Antibody Fv variants against the aggregation factor core protein MAFp3

The site on the aggregation factor core protein MAFp3, from Alphaproteobacteria, posed a problem of mixed chemistry. Its loops, neighbouring strands and short stretch of helix placed charged and polar side chains among aliphatic ones, so a binder had to cover nonpolar surface without burying polar groups unpaired.

Target sequence, possibly a single domain of the protein: MLPKSILAATLGLLAATSLQAGVQVRFIEGAPKDRFVLTNVGACEVKASTLKIDLSQSAGRLIFDVTEKGAGVEVFQPLEFVEGAEALRQIPAVVDGQDSIELQIASLATGDKLAFTIDVDDTIGQREITVTGSEMEGATVSYSDADKVSTATFSSEALVNVTTKDC

Starting antibody Fv, heavy-chain and light-chain variable domains: VH: EVQLVQSGAEVKKPGSSVKVSCKASGYTSNAYAISWVRQAPGQGLEWMGEIFPKIQTTYYAQKFQGRVTITADESTSTAYMELSSLRSEDTAVYYCARMDIIKVTMDYWGQGTLVTVSS VL: NFMLTQPHSVSESPGKTVTISCTRSSGSFLTNPVQWYQQRPGSAPTTVIYRDDERPSGVPDRFSGSIDSSSNSASLTISGLKTEDEADYYCQSSDTSNWDVVFGGGTKLTVL

Here is the predicted structure of the unmutated complex.
């Protein structure tokens, strides 16, 4: 009788070789704060590079809202890095109504996270206070360094993996 | 207190190299880089590059790419800037400065190191 | 690959207000904020304004910064001018496309 272990080993090897994308980006809607979490799920440290989150093609036509407003229903949430800011070369500037943010990465080690809170508004819906995760669908994340450019698109589950440079 | 202390003045001949040191103390955060900025006599400030000492990531100004090498020894909290193929127009005061990535500014500067290039 | 252009010199009397301009040739201050440095003779520079309009601890509130996005320019304003404000002032910004950090040519402020 031939050993059944040959089939199981073959299946396990194929699954292991297909698992990793470079950086996973997740949008987490919240009260009081919406959050973006970037995790290096790849095998290689992400070094000098740019990660761009572009909301312009999102289903909600989303924008960043960083201004203070008077009393009312709109919540002011300035850009604030809550985890891993040392992965950046410097804190990016974001202006009110901007639909993209560029993150200059100095180093993001495998397994490490970079996370920030910022107010995000839709421009086509009636939900002025919070944005749902499905409104992220169609937004993109781009990775670029001296040698490589890659782009990936958020799903309706507000999640995307973008490929980075191999080591 | 944050301090950046640089090596002393140097006199060099054209075509040689110079290596300036910058010893940092008084802070432990990973949110800082060491930048190098020079100033020729009577002239303005000119950025040369920077290093993130903990992770050893470097950035170089395009003008100096290929001539400048910036390194750091984290065990001694010391950064180094080496400029090769020196010319008379490289005569300047060379500063190191701590770059705060949150404030996006060079918030503490060394005392400066005069490098004179003459034949 | 951009330039920051400043006037070579400005002068004003004690107690008055002076404004030092900084014009960016390409790219935008909106995505690359301006910093302002003061340098007294024989000394290293010190920050007086960062990220367009923020003051470090210890910098008096008579120092202020602003940007004008329509002209792609920045301004450092010093009110209640004092003789100790006599110095060279440099604007600085960056270029995300090539990682360069760029200083303006500097402005000599004379307090008469």
């Amino acid at each position: 009788m031939l050993p059944k272990s040959i089939l199981a080993a073959t299946l396990g090897l194929l699954a292991a070789t297909s698992l990793q994308a470079g950086v996973q980006v997740r949008f987490i809607e919240g009260a009081p704060k919406d959050r973006f979490v970037l995790t290096n799920v790849g095998a290689c440290e992400v070094k000098a590079s740019t990660l761009k989150i572009d909301l312009s093609q999102s289903a909600g036509r989303l924008i960043f809202d960083v201004t203070e407003k008077g009393a009312g229903v709109e919540v002011f949430q300035p850009l604030e890095f809550v985890e891993g800011a040392e992965a950046l070369r410097q804190i990016p500037a974001v202006v009110d109504g901007q639909d993209s943010i560029e993150l200059q990465i100095a180093s993001l080690a495998t397994g490490d996270k970079l996370a920030f809170t910022i107010d995000v508004d839709d421009t086509i819906g009636q939900r002025e206070i919070t944005v749902t995760g499905s409104e992220m669908e169609g937004a993109t994340v781009s990775y670029s360094d001296a040698d490589k450019v890659s782009t990936a698109t958020f799903s309706s589950e507000a999640l995307v993996n973008v490929t980075t440079k191999d080591c | 207190e944050v301090q950046l202390v640089q090596s002393g003045a140097e006199v060099k001949k054209p075509g040689s190299s110079v290596k300036v040191s910058c010893k940092a103390s008084g802070y432990t955060s990973n949110a800082y880089a060491i930048s190098w900025v020079r100033q020729a006599p009577g002239q303005g400030l000119e950025w040369m590059g920077e290093i993130f000492p903990k992770i050893q990531t470097t950035y170089y100004a395009q003008k100096f790419q290929g001539r400048v090498t910036i390194t750091a020894d984290e065990s001694t909290s010391t950064a180094y800037m080496e400029l090769s193929s020196l010319r008379s127009e490289d005569t300047a005061v060379y500063y190191c400065a701590r770059m705060d990535i949150i404030k996006v500014t060079m918030d503490y500067w060394g005392q400066g190191t005069l490098v004179t290039v003459s034949s | 690959n951009f330039m920051l252009t400043q006037p070579h010199s400005v002068s004003e009397s004690p107690g008055k207000t002076v404004t030092i301009s900084c014009t960016r040739s390409s790219g935008s201050f909106l995505t690359n904020p301006v910093q302002w440095y003061q340098q007294r003779p024989g000394s290293a520079p010190t920050t007086v304004i960062y990220r367009d309009d923020e003051r470090p601890s210890g910098v008096p509130d008579r120092f202020s910064g602003s940007i004008d996005s329509s002209s792609n320019s920045a301004s450092l304003t010093i009110s209640g001018l004092k003789t100790e404000d006599e110095a060279d002032y440099y604007c600085q910004s960056s270029d995300t496309s090539n990682w360069d950090v760029v200083f303006g040519g500097g402005t000599k402020l004379t307090v008469l």

Residues were numbered sequentially along each chain, not by an antibody scheme. All structures, and all judgments of whether binding rose, fell or held, were computed rather than measured. Each trial mutated the parent sequence, meaning the best design up to that point, and was compared with it.

Trial 1. Heavy-chain I102L greatly reduced predicted target engagement relative to the parent sequence. The isoleucine, in CDR-H3, had packed against target I91, and the leucine variant could not be placed reliably on the target. The two side chains share size and hydrophobicity, so the loss suggested that the position of the branch mattered.

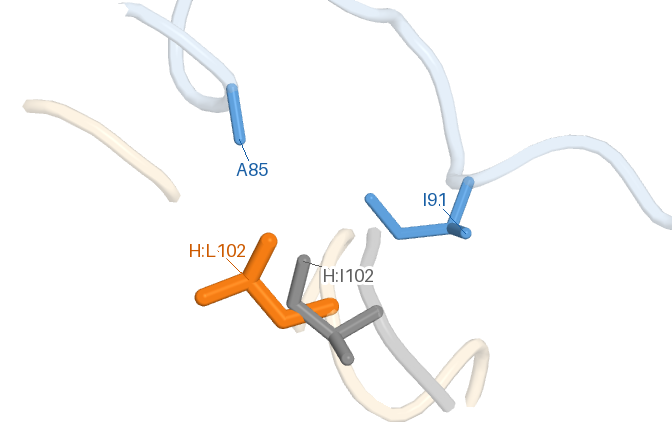
Heavy-chain I102L with target A85 and I91, showing the old side chain in gray, the new one in orange and target residues in blue. Throughout, dashed lines are the polar contacts of just the one model drawn; the text follows the consensus of the predictions, so the two can differ.

Trial 2. For light-chain V101Q, binding was expected to fall sharply. This CDR-L3 valine had only grazed target R89, and the variant yielded no dependable complex. So slight a contact did not explain the loss, although a longer, polar side chain may have crowded the surroundings of the arginine.

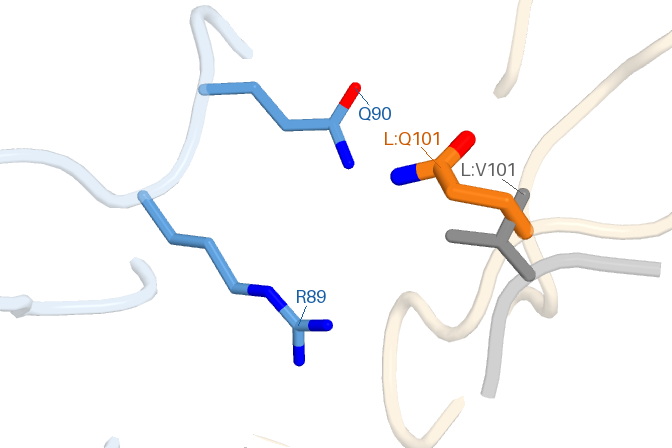
Light-chain V101Q with target R89 and Q90.

Trial 3. Next to the parent sequence, the heavy-chain Y59N variant was predicted to bind worse. The CDR-H2 tyrosine had rested against target A48 and R89 and formed a hydrogen bond to the backbone of target I105. The new contacts were uncertain, but asparagine, though able to form hydrogen bonds, probably lacked the reach and broad packing face of the ring.

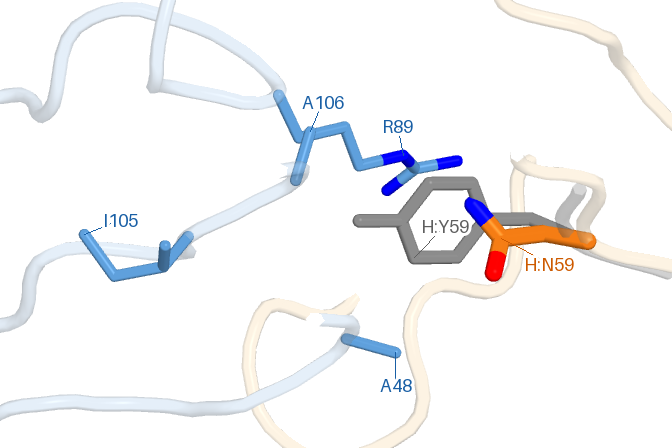
Heavy-chain Y59N with target A48, R89, I105 and A106.

Trial 4. Heavy-chain I101F severely weakened predicted affinity. In CDR-H3, the isoleucine had packed against target E86, R89 and Q90 while its backbone formed a hydrogen bond with that of target I91. The variant had no well-defined binding mode. A rigid, bulkier ring may have prevented the close approach that this backbone pairing required.

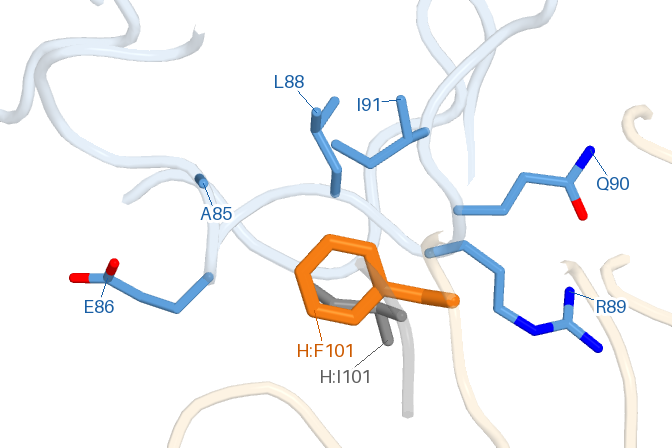
Heavy-chain I101F with target A85, E86, L88, R89, Q90 and I91.

Trial 5. After light-chain L30I, modelled binding moved downward from that of the parent sequence. The CDR-L1 leucine had made a nonpolar contact with target V95, whereas the placement of the variant was unresolved. Isoleucine kept the hydrophobic character, but branching nearer the backbone plausibly fitted the valine less well.

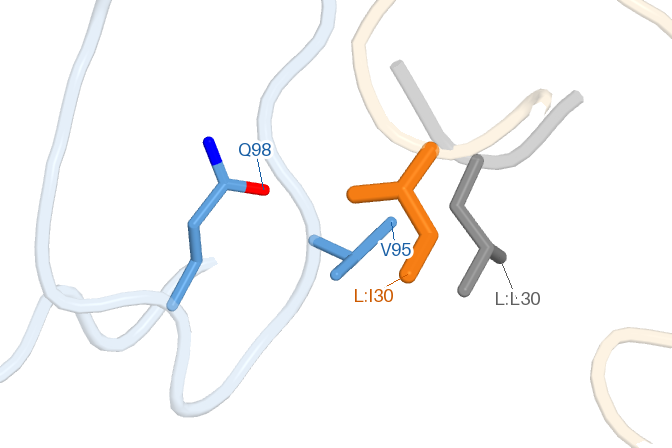
Light-chain L30I with target V95 and Q98.

Trial 6. Against the parent sequence, heavy-chain E50H was computed to be a far weaker binder. The CDR-H2 glutamate had formed a salt bridge with target R89, and no trustworthy arrangement emerged with histidine. Because histidine is mostly uncharged at neutral pH, the mutation probably left the arginine without its countercharge.

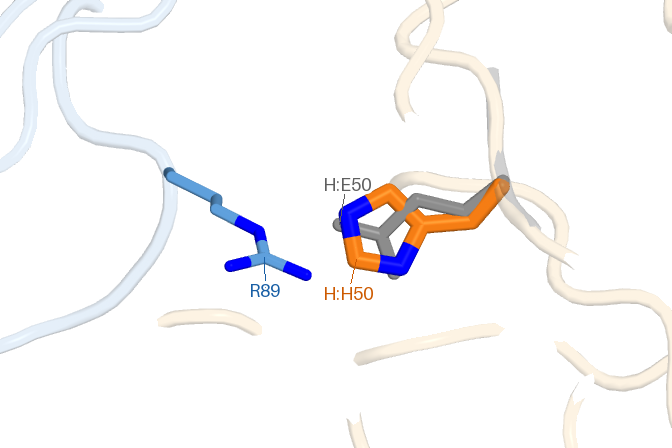
Heavy-chain E50H with target R89, the variant superimposed on the pose of the parent sequence.

Trial 7. The predicted effect of light-chain L30E was a large reduction in target engagement. The mutation replaced the leucine that lay against target V95 with a carboxylate, whose contacts could not be established. The loss exceeded that with isoleucine, consistent with a position sensitive to shape and less tolerant still of charge beside a nonpolar partner.

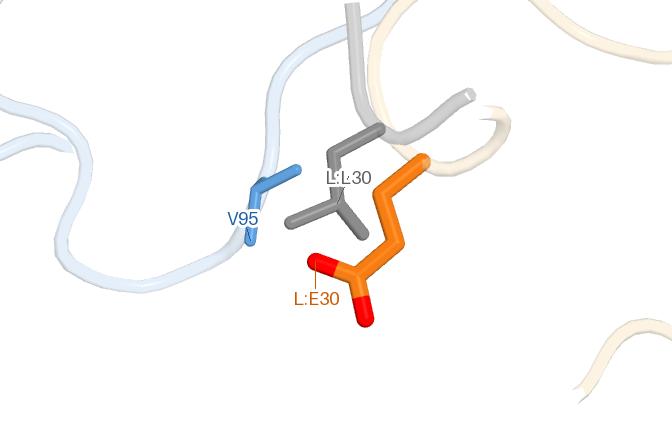
Light-chain L30E with target V95.

Trial 8. For light-chain T31S, binding was expected to fall. The CDR-L1 threonine had made only marginal contact with target A93 and Q98, and the geometry of the variant complex was uncertain. The contacts offered little explanation, though the lost methyl group may have helped to shape the loop.

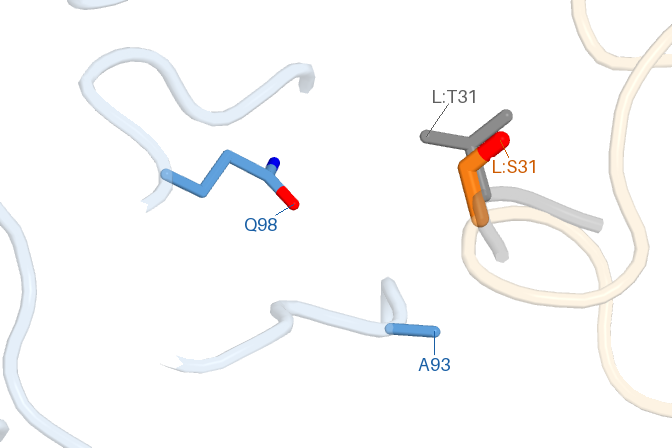
Light-chain T31S with target A93 and Q98.

Trial 9. Compared with the parent sequence, the heavy-chain F52L variant was predicted to bind much worse. The CDR-H2 phenylalanine had packed against both target R89 and A106, while no contacts could be assigned securely to leucine. A flat aromatic face suits an arginine neighbour, and a smaller aliphatic group was presumably a poor substitute.

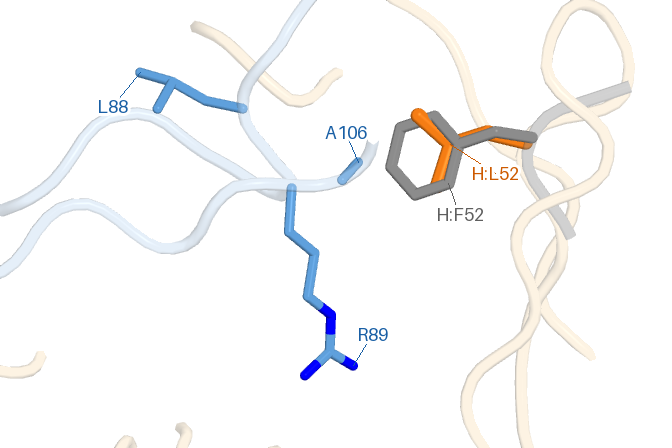
Heavy-chain F52L with target L88, R89 and A106.

Trial 10. Heavy-chain Y59R greatly weakened computed affinity. It removed the tyrosine that spanned target A48, R89 and the I105 backbone, and left the binding mode undetermined. Like asparagine, arginine lacked the ring, but it also brought positive charge near target R89, which may explain the larger loss. The starting design remained the parent sequence.

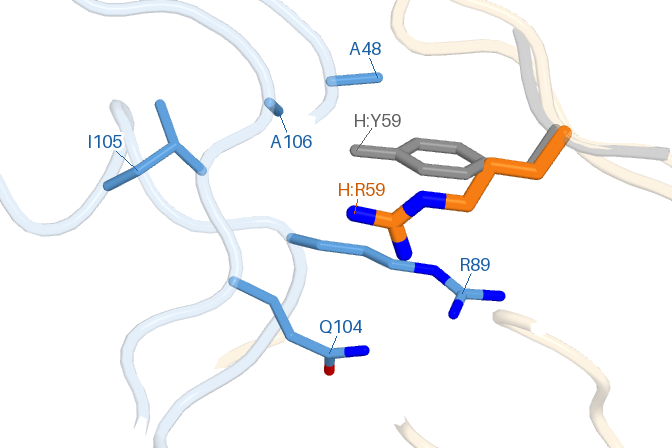
Heavy-chain Y59R with target A48, R89, Q104, I105 and A106, the variant superimposed on the pose of the parent sequence.

Trial 11. After light-chain W99S, modelled binding moved sharply upward. The CDR-L3 tryptophan had packed against target S49, R89 and Q104 and made a backbone hydrogen bond to R89. Serine kept the hydrogen bond and gave up the packing. An improvement despite lost contacts suggested that the indole had crowded this polar patch, and that a small side chain let the interface settle. The mutation was carried forward.

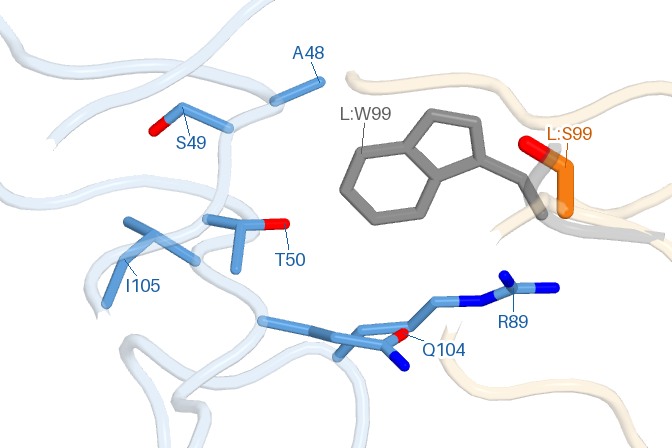
Light-chain W99S with target A48, S49, T50, R89, Q104 and I105.

Trial 12. Against the updated parent sequence, light-chain V101R was predicted to bind far more weakly. The valine had only brushed target R89, and the variant could not be positioned with confidence. Repulsion between the arginines was possible, but neutral glutamine had also fared badly here. A limited tolerance for long, polar side chains would fit both results.

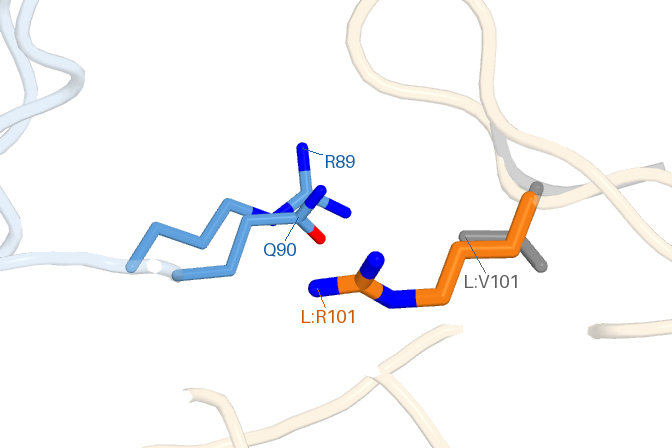
Light-chain V101R with target R89 and Q90, the variant superimposed on the pose of the parent sequence.

Trial 13. Heavy-chain A31L improved predicted target engagement relative to the parent sequence. The CDR-H1 alanine had scarcely reached target E86, whereas leucine packed against both A85 and E86 in the target helix. The longer side chain probably helped by covering the alanine methyl group and the aliphatic part of the glutamate. The mutation was retained.

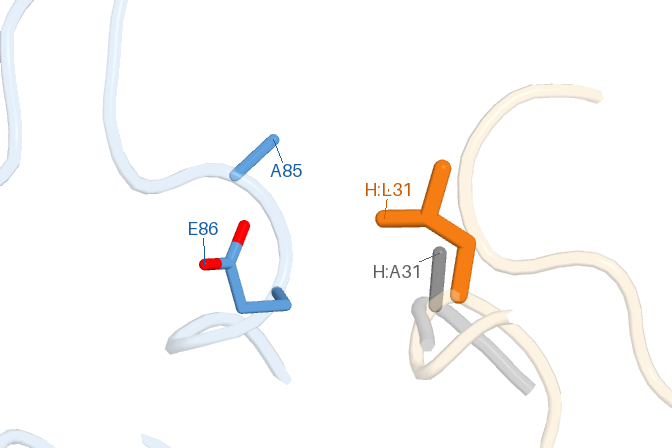
Heavy-chain A31L with target A85 and E86.

Trial 14. For heavy-chain I55S, binding was expected to rise. The CDR-H2 isoleucine had lain against target A106 and S107, while serine instead made a backbone hydrogen bond to target K47. Elsewhere, heavy-chain T57 gained packing against target A48, and heavy-chain I101 against target L88. These changes suggested that the smaller residue allowed the heavy-chain loops to seat more closely. The mutation was kept.

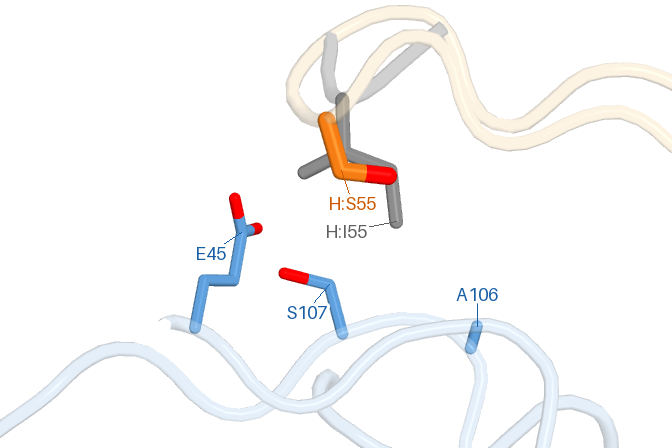
Heavy-chain I55S with target E45, A106 and S107.

The best design overall combined heavy-chain A31L/I55S with light-chain W99S. It was predicted to bind far better than the starting design, and its interface was modelled with confidence.

Final sequence: VH: EVQLVQSGAEVKKPGSSVKVSCKASGYTSNLYAISWVRQAPGQGLEWMGEIFPKSQTTYYAQKFQGRVTITADESTSTAYMELSSLRSEDTAVYYCARMDIIKVTMDYWGQGTLVTVSS VL: NFMLTQPHSVSESPGKTVTISCTRSSGSFLTNPVQWYQQRPGSAPTTVIYRDDERPSGVPDRFSGSIDSSSNSASLTISGLKTEDEADYYCQSSDTSNSDVVFGGGTKLTVL

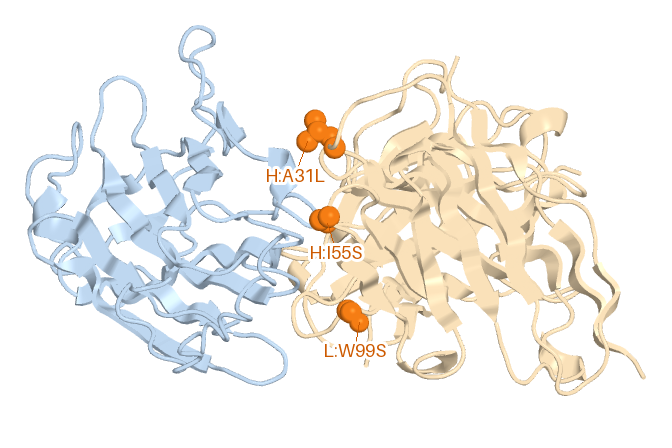
The whole final complex, with the target in pale blue, the binder in pale orange and the side chains that differ from the start as orange spheres.

Taken together, the predictions favored an interface organized around target R89. Heavy-chain E50 supplied its negative partner, aromatic heavy-chain F52 and Y59 packed against it, and light-chain S99 held it through a backbone hydrogen bond. Heavy-chain T57 and Y59 added hydrogen bonds to the target backbone at A106 and I105, respectively. Isoleucine was preferred at heavy-chain 101, where it lay along target L88 to Q90 and paired with the I91 backbone. It was also preferred to leucine at heavy-chain 102, although that residue was not among the main contacts of the final complex.

Around this core, the predictions favored leucine at heavy-chain 31 against the target helix and at light-chain 30 against target V95. They favored small, polar serine over the bulkier residues at heavy-chain 55 and light-chain 99, and the retention of light-chain T31 and V101 despite their slight contacts. They argued against removing the carboxylate or aromatic rings around target R89, adding positive charge near it, placing a carboxylate beside target V95, or putting larger side chains at position 101 of either antibody chain. Even exchanges between leucine and isoleucine were unfavorable where tried, suggesting that the nonpolar contacts depended on shape as well as hydrophobicity.